# Editing an antibody against a Nocardia MarR regulator

The surface this antibody covered centered on a short helix rich in glutamine, serine and threonine. A loop bearing a glutamate led into it, with an arginine and small nonpolar patches on the flanks. It belonged to a MarR family winged helix-turn-helix transcriptional regulator from Nocardia.

Target: MPLTETQVKVLAALAGLLPTEALTVQQLSSRTGFAASTVRAILGSHSYDGFASGSRRRPVVWRITARGRSLLCAPGYRDFLPYQVTTTNGAKR

Starting antibody Fv: VH: QVQLVQSGAEVKKPGSSVKVSCKASGGTVRFLQIHWVRQAPGQGLEYLGYIATFFGNANYNEKFKGRVTITADKSTSTAYMELSSLRSEDTAVYYCARMDDYVPSYYTDYWGQGTMVTVSS VL: DVVMTQSPLSLPVTLGQPASISCRSSQSLLDDDGFYDLYWFQQRPGQSPRRLIYKVSNRASGVPDRFSGSGSGTDFTLKISRVEAEDVGVYYCMQSLNNLHTFGQGTKLEIK

Predicted starting complex, target first:
């Protein structure tokens, strides 16, 4: 099943985090403007599919996985990447 | 250093609109969300709403829903707050703020200098 | 809508003495992540507000350790262990549950 726009946007927000950042549901809700309940449900789906990972200890903090980043590079999803990000290894040339 | 610089003071007639700008300067790329707060003379702080700039999603205090519009232009790192159908009780200093909730100490609040909006006939 | 109620609204304090400000919310401020979304702001005369405390008890960067916050549920407190002249101003609590914010009325702290 293809991802909904909101599902892609939440994943893209995780991809835009600094390498040292991981966000709670509330922080991600604040950064995206989506309701916390929506963000929580979407993160659960992305976790099941292996696109995002939540920490084991509370507070639960979320990061994108390598599989999630690969998904966002596909045609149709890459327009959601923050800051017009190019790949860091030069592969985009 | 991040600074939030607001547009200058405005004098408006009742029934008109005002649009206040808030530009993030200092070269930051972390223009993530901008909050708007006002303060009438001698009064407390009143929250208007915020914009999450990543997708341009705005959320408003219900009291102002229908009269306030908050937008952002990521290319210029500028947020805007527009208040329509102005009344004398809208006379206030309007602040923009970046209030990051990420712990630990990497993040600091940044507040604009305030914009005085005076509504008088 | 979440209503925030502060007490006292006016707080005259002698230099060097402690001060305490109470804030009560009309509903629990516990969020989905298990944190209470309660914040304290200071506004010195003629200045923009600044955040003192985030999430009940965490001091913001550059805030002196004489400021402390506590509370849970609907009842929260800001304390200043030893008031200094630079602490004059108005203090606000704020809730940020569900990304919508509400300020308390403010507490004006003055030196006697």
């Amino acid at each position: 099943m293809p991802l909904t726009e909101t599902q892609v946007k939440v994943l893209a927000a995780l991809a835009g985090l600094l390498p040292t950042e991981a966000l709670t549901v509330q922080q991600l809700s604040s950064r995206t403007g989506f309701a916390a309940s929506t963000v929580r449900a979407i993160l659960g789906s992305h976790s099941y599919d292996g696109f995002a990972s939540g920490s084991r200890r509370r507070p639960v903090v979320w990061r994108i996985t390598a599989r999630g980043r690969s998904l966002l590079c596909a045609p149709g999803y890459r327009d959601f990447l923050p800051y017009q990000v190019t790949t860091t290894n030069g592969a985009k040339r | 250093q991040v600074q939030l610089v607001q547009s200058g003071a405005e004098v408006k007639k009742p029934g008109s609109s005002v649009k206040v700008s808030c530009k993030a300067s200092g070269g930051t790329v972390r223009f993530l969300q901008i909050h708007w707060v006002r303060q009438a003379p001698g009064q407390g702080l009143e929250y208007l709403g915020y914009i999450a700039t990543f997708f341009g999603n705005a959320n408003y205090n219900e009291k102002f829903k229908g009269r306030v519009t908050i937008t952002a232009d990521k290319s210029t790192s500028t947020a805007y707050m527009e208040l329509s159908s102005l009344r004398s009780e809208d006379t206030a200093v309007y602040y923009c703020a970046r209030m990051d909730d990420y712990v630990p100490s990497y993040y600091t609040d940044y507040w604009g200098q305030g914009t005085m909006v005076t509504v008088s006939s | 809508d979440v209503v925030m109620t502060q007490s006292p609204l006016s707080l005259p304090v002698t230099l060097g003495q402690p001060a305490s400000i109470s804030c009560r919310s009309s509903q629990s401020l516990l969020d989905d992540d298990g944190f209470y979304d309660l914040y304290w702001f200071q506004q010195r005369p003629g200045q923009s507000p600044r955040r003192l405390i985030y999430k009940v008890s965490n001091r913001a960067s550059g805030v002196p350790d004489r400021f402390s916050g506590s509370g849970s549920g609907t009842d929260f407190t800001l304390k200043i262990s030893r008031v200094e002249a630079e602490d004059v101003g108005v203090y606000y609590c704020m809730q940020s549950l569900n990304n919508l914010h509400t300020f308390g009325q403010g507490t004006k702290l003055e030196i006697k």

All structures and binding outcomes here were computed, and none was measured in an experiment. Antibody residues are marked HC (heavy chain) or LC (light chain) and numbered sequentially along each chain; unmarked residues are the target's.

Initially, HC Arg30 and HC Tyr107 engaged Glu21, while HC Tyr102 lay against Glu21 and Leu23. HC Gln33, LC Asp33 and LC Asn99 made hydrogen bonds along the central helix.

## Design 1: LC Asp32→Leu, LC Phe35→Asn, LC Asn99→Ser

These edits were predicted to impair binding relative to the start. LC Asp32 had contacted Arg40, LC Phe35 had rested on Pro59, and LC Asn99 had hydrogen-bonded to Gln26 and Ser29. The variant could not be placed reliably, leaving its new contacts unknown.

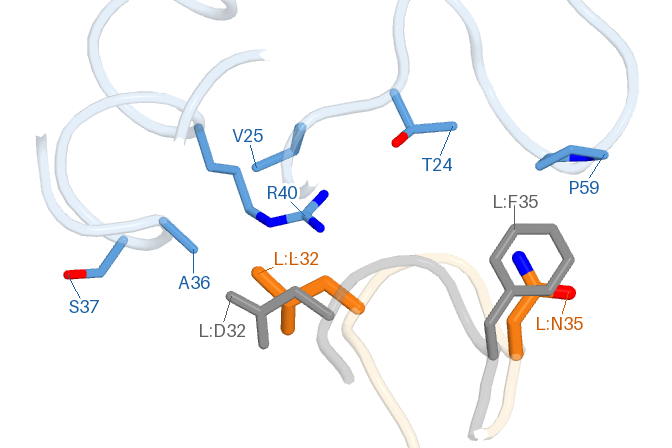
LC Asp32→Leu and LC Phe35→Asn overlaid on the earlier pose near Arg40 and Pro59, with old side chains gray, new ones orange and target residues blue. The close-ups each come from a single predicted structure, whose polar contacts are dashed; the discussion ignores those that don't recur across predictions.

## Design 2: HC Arg30→Asn, LC Phe35→Leu, LC Asn99→His

This design ranked lower than the start. Neutral asparagine could not reproduce the salt bridge from HC Arg30 to Glu21, a plausible cost. With no dependable model of the complex, however, the light-chain edits were equally suspect.

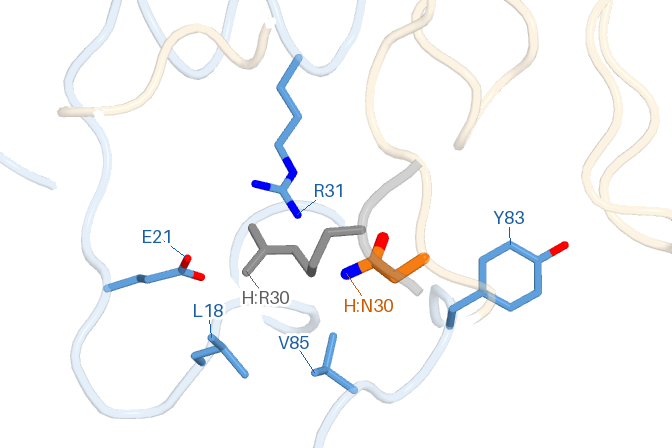
HC Arg30→Asn near Glu21 and Arg31.

## Design 3: HC Gln33→Tyr, HC Tyr107→Phe, LC Asp31→Asn

The calculation strongly disfavored this set against the start. HC Tyr107 lost the hydroxyl suited to bonding with Glu21, a bulky ring replaced Ser30's partner HC Gln33, and LC Asp31 lost its charge beside Gln26. Disrupted polar pairing seemed likely, though the resulting geometry was uncertain.

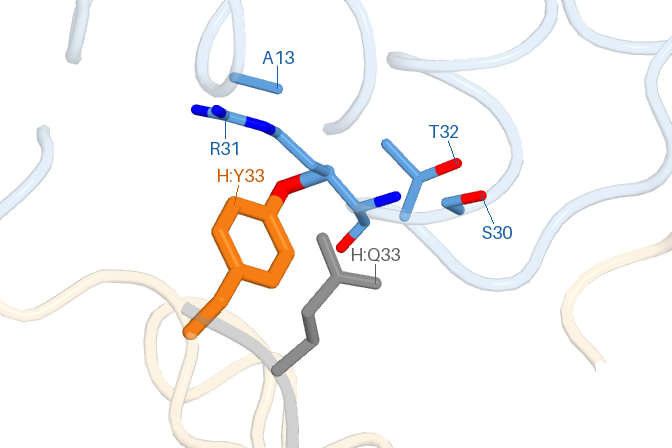
HC Gln33→Tyr near Ser30 and Arg31.

## Design 4: HC Val103→Glu, HC Ser105→Tyr, LC Leu97→Ile

The modelled interaction got stronger, and all three edits were carried forward in the best design so far. LC Ile97 made a backbone hydrogen bond to Gln26, where leucine had no lasting contact. HC Tyr105 newly grazed Leu18, while HC Glu103 gave up valine's faint touch on Gln27.

Nearby, HC Tyr102 gained a hydrogen bond to the Ala22 backbone, although LC Asp33 stopped packing against Gln26. The benefit may have come from repositioned loops more than from the new side chains' own contacts.

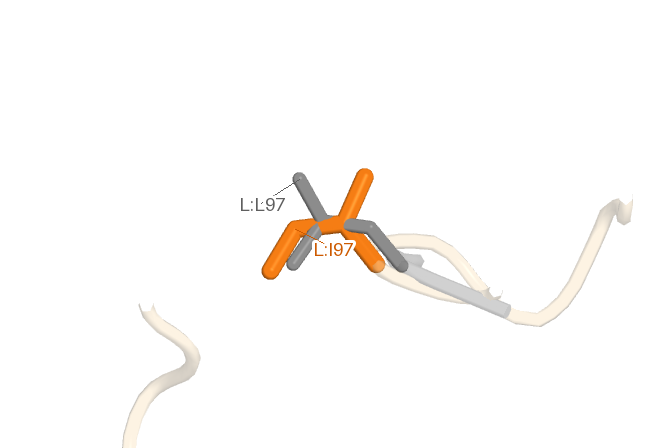
LC Leu97→Ile, with no target residue close enough to draw.

## Design 5: HC Leu32→Ala, HC Tyr102→Phe, LC Asp33→Ser

Compared with design 4, these edits were expected to hurt. HC Phe102 kept the packing on Glu21 and Leu23 but, lacking a hydroxyl, lost the bonds to the Thr20 and Ala22 backbones. HC Ala32 no longer reached Arg31. LC Ser33 still bonded to the Val25 backbone, but lost aspartate's bonds to Thr24 and Gln26 and its salt bridge with Arg40.

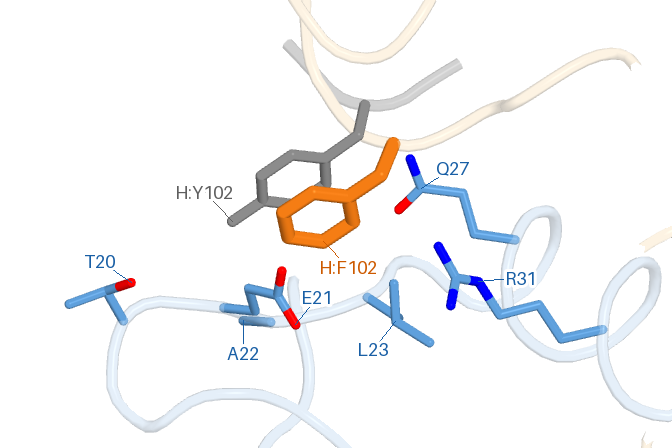
HC Tyr102→Phe beside Thr20, Glu21, Ala22 and Leu23.

## Design 6: HC Arg30→Pro, HC Leu32→Ile, HC Phe55→Asn

This combination ranked far below design 4. Proline removed the charge facing Glu21, and small, polar asparagine replaced a ring that had lain against Lys9 and Phe34. Either could have mattered, as could reshaping the contact with Arg31, but no trustworthy pose emerged.

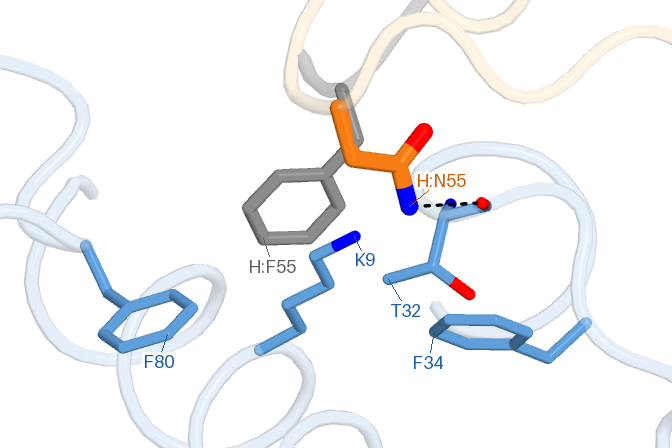
HC Phe55→Asn near Lys9, Thr32 and Phe34.

## Design 7: HC Leu32→Pro, HC Phe54→Leu, LC Ile97→Val

Predicted binding was essentially unchanged, so design 4 stayed. HC Pro32 preserved the packing on Arg31. HC Leu54 kept Ala13 but released Ala12 and Pro82, and LC Val97 lost the bond to Gln26. New packing elsewhere, including HC Phe55 on Thr32, perhaps compensated.

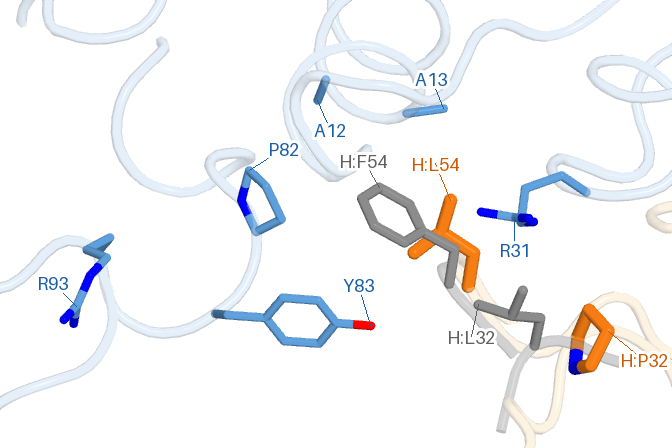
HC Phe54→Leu and HC Leu32→Pro near Ala13, Arg31 and Pro82.

## Design 8: HC Gln33→Gly, LC Asp37→Tyr, LC Ile97→Val

The modelled interaction became much weaker than design 4's. Glycine removed the side chain that had bonded to Ser30, and tyrosine added bulk where LC Asp37 had only brushed Gln26. Placement was unreliable, but LC Val97 had been tolerated in design 7, casting more suspicion on the other two edits.

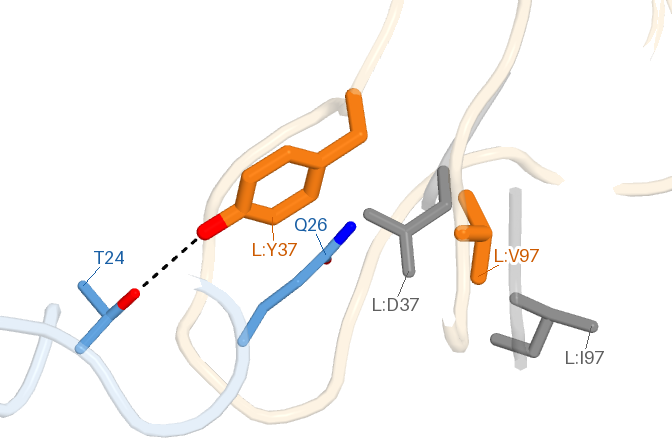
LC Asp37→Tyr and LC Ile97→Val near Thr24 and Gln26.

## Design 9: HC Ala52→Lys, LC Phe35→Gly, LC Asn99→Thr

These edits were predicted to impair binding severely against design 4. HC Ala52 had sat against Thr32, where a long, charged lysine may not have fitted. The ring on Pro59 and the amide bonding to Ser29 also disappeared. No convincing complex was available to distinguish these explanations.

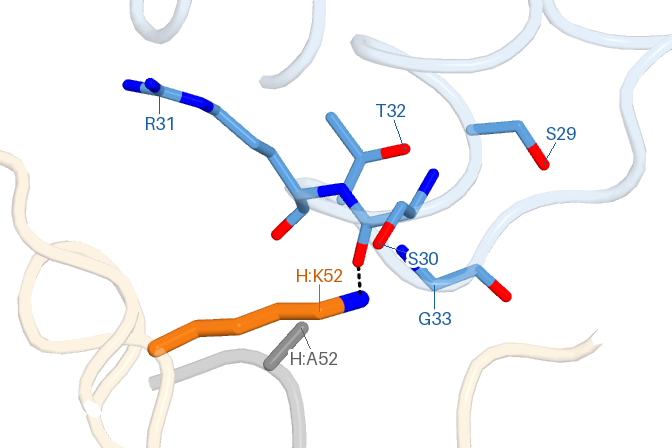
HC Ala52→Lys near Thr32 and Gly33.

## Design 10: HC Val29→Ile, LC Asp37→Asn, LC Asn99→His

This set ranked much lower than design 4. Of the replaced residues, only LC Asn99 had made substantial target contacts, and a histidine ring might have suited its place on the helix poorly. Without a settled pose, that remained conjecture.

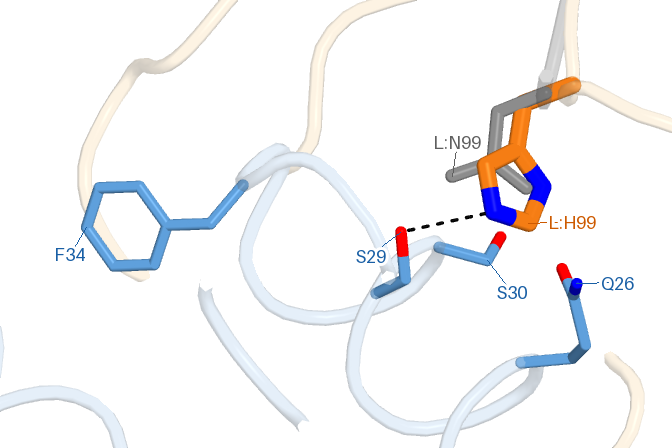
LC Asn99→His near Gln26, Ser29 and Ser30.

## Design 11: HC Gln33→Arg, HC Ala52→Ser, LC Asp33→Leu

Relative to design 4, the calculation heavily disfavored these edits. LC Asp33 had bonded to Thr24 and the backbone at the start of the helix, where exposed NH groups welcome a carboxylate. Leucine could offer no such bonds, and arginine may have crowded Ser30, though the new arrangement was unresolved.

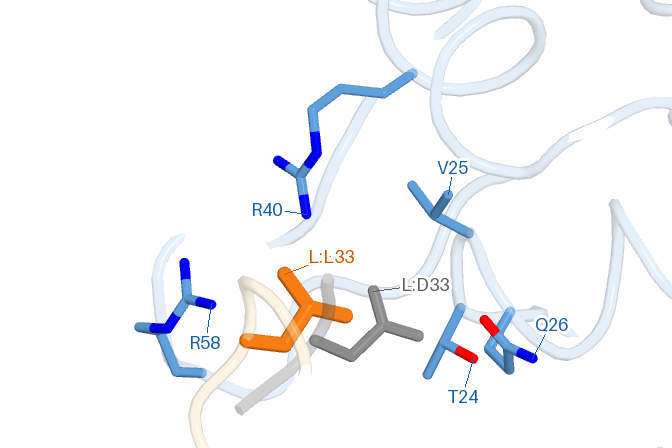
LC Asp33→Leu overlaid on the earlier pose near Thr24, Val25 and Gln26.

## Design 12: HC Ile34→Val, HC Phe54→Ile, HC Pro104→Tyr

This trio was predicted to improve binding greatly over design 4, and was kept as the best design so far. HC Ile54 retained nonpolar contact with Ala13 and Pro82 while dropping Ala12. Neither of the other positions touched the target steadily, before or after.

HC Tyr50 gained a hydrogen bond to the Ser30 backbone, while HC Phe55 left Phe34 and LC Asn99 lost its bond to Gln26. These contacts did not explain so large a gain; altered loop shape may have contributed.

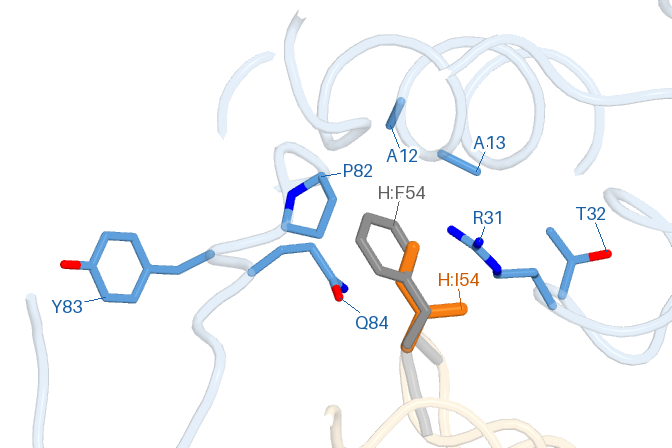
HC Phe54→Ile near Ala12, Ala13 and Pro82.

## Design 13: HC Thr28→Phe, HC Tyr102→Ser, LC Asp37→Tyr

The modelled interaction was weaker than design 12's. HC Ser102 merely skimmed Glu21 and Arg31, losing tyrosine's packing and its bonds to the target backbone. That probably outweighed the closer contact of LC Tyr37 with Gln26. HC Phe28 found no steady partner.

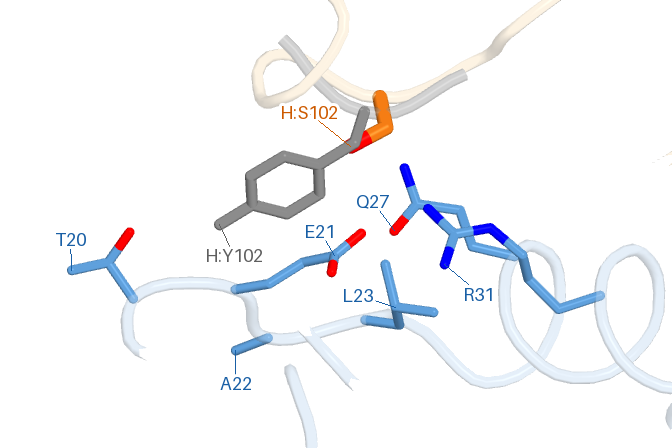
HC Tyr102→Ser beside Glu21, Leu23 and Arg31.

## Design 14: HC Thr28→Phe, HC Leu32→Pro, LC Asp37→Tyr

Together these were expected to hurt badly relative to design 12. The antibody shifted, with HC Phe28, HC Thr53 and HC Ile54 all meeting Tyr83. HC Pro32 still touched Arg31, but HC Arg30 lost its salt bridge to Glu21 and HC Tyr50 its bond to Ser30. The new peripheral contacts were apparently a poor trade.

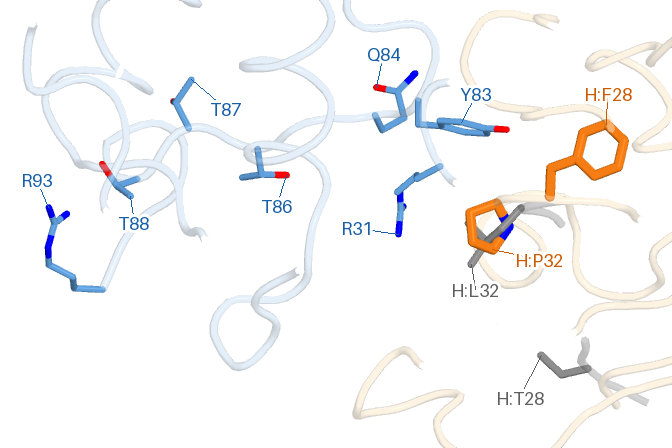
HC Leu32→Pro and HC Thr28→Phe near Arg31 and Tyr83.

## Design 15: HC Val29→Phe, HC Ile54→Tyr, LC Asn99→His

This variant ranked far below design 12. HC Tyr54 still covered Ala13 and Pro82, LC His99 still bonded to Ser29, and HC Phe29 stayed off the target. Elsewhere, hydrogen bonds vanished from HC Tyr50 to Ser30, HC Asp101 to Gln27 and HC Tyr102 to Thr20, suggesting that the added bulk disturbed the wider fit.

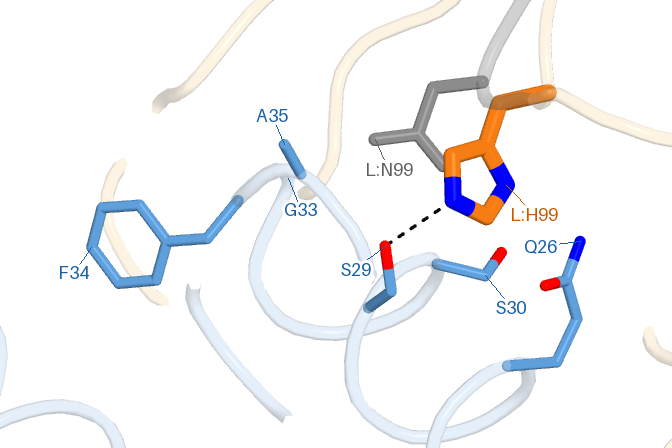
LC Asn99→His near Ser29 and Ser30.

## Design 16: HC Ile54→His, LC Asp32→His, LC Asp37→Tyr

Predicted binding fell sharply from design 12. LC His32 touched Arg40 and made a backbone bond to Arg58, but lacked aspartate's salt bridge to Arg40. The more polar HC His54 lost Ala13. LC Tyr37 leaned on Gln26, possibly explaining why LC Asp33 lost its bond there, and HC Tyr102 also released Ala22.

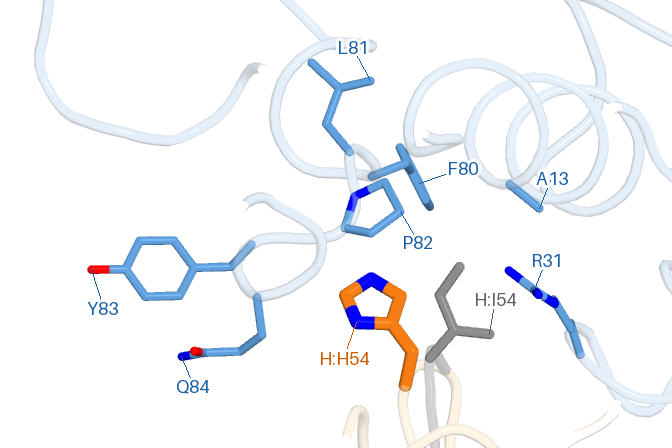
HC Ile54→His near Ala13 and Pro82.

## What this target wanted from a binder

Design 12 was the overall best, ranking far above the start with a confidently modelled interface. It carried HC Ile34→Val, HC Phe54→Ile, HC Val103→Glu, HC Pro104→Tyr, HC Ser105→Tyr and LC Leu97→Ile.

Final sequence: VH: QVQLVQSGAEVKKPGSSVKVSCKASGGTVRFLQVHWVRQAPGQGLEYLGYIATIFGNANYNEKFKGRVTITADKSTSTAYMELSSLRSEDTAVYYCARMDDYEYYYYTDYWGQGTMVTVSS VL: DVVMTQSPLSLPVTLGQPASISCRSSQSLLDDDGFYDLYWFQQRPGQSPRRLIYKVSNRASGVPDRFSGSGSGTDFTLKISRVEAEDVGVYYCMQSINNLHTFGQGTKLEIK

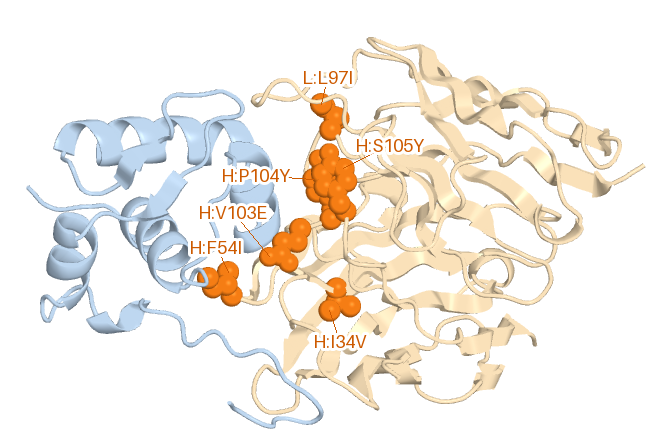
The final complex, with the target pale blue, the antibody pale orange and side chains differing from the start as orange spheres.

Because edits came in groups, preferences at single positions were inferences. The predictions favored polar partners along the central helix: LC Asp33 at its start, LC Asn99 at Ser29, and HC Gln33 and HC Tyr50 at Ser30. They favored both ring and hydroxyl at HC Tyr102, and complementary charges, with HC Arg30 facing Glu21 and LC Asp32 facing Arg40.

Around these, the favored packing came from small HC Ala52 on Thr32, nonpolar HC Ile54 on Ala13 and Pro82, and aromatic HC Phe55 and LC Phe35 on Lys9 and Pro59. Both predicted gains included edits at positions with little direct contact. The calculation disfavored sets that stripped the polar anchors, and every set containing LC Tyr37 or LC His99, even when those larger residues added packing.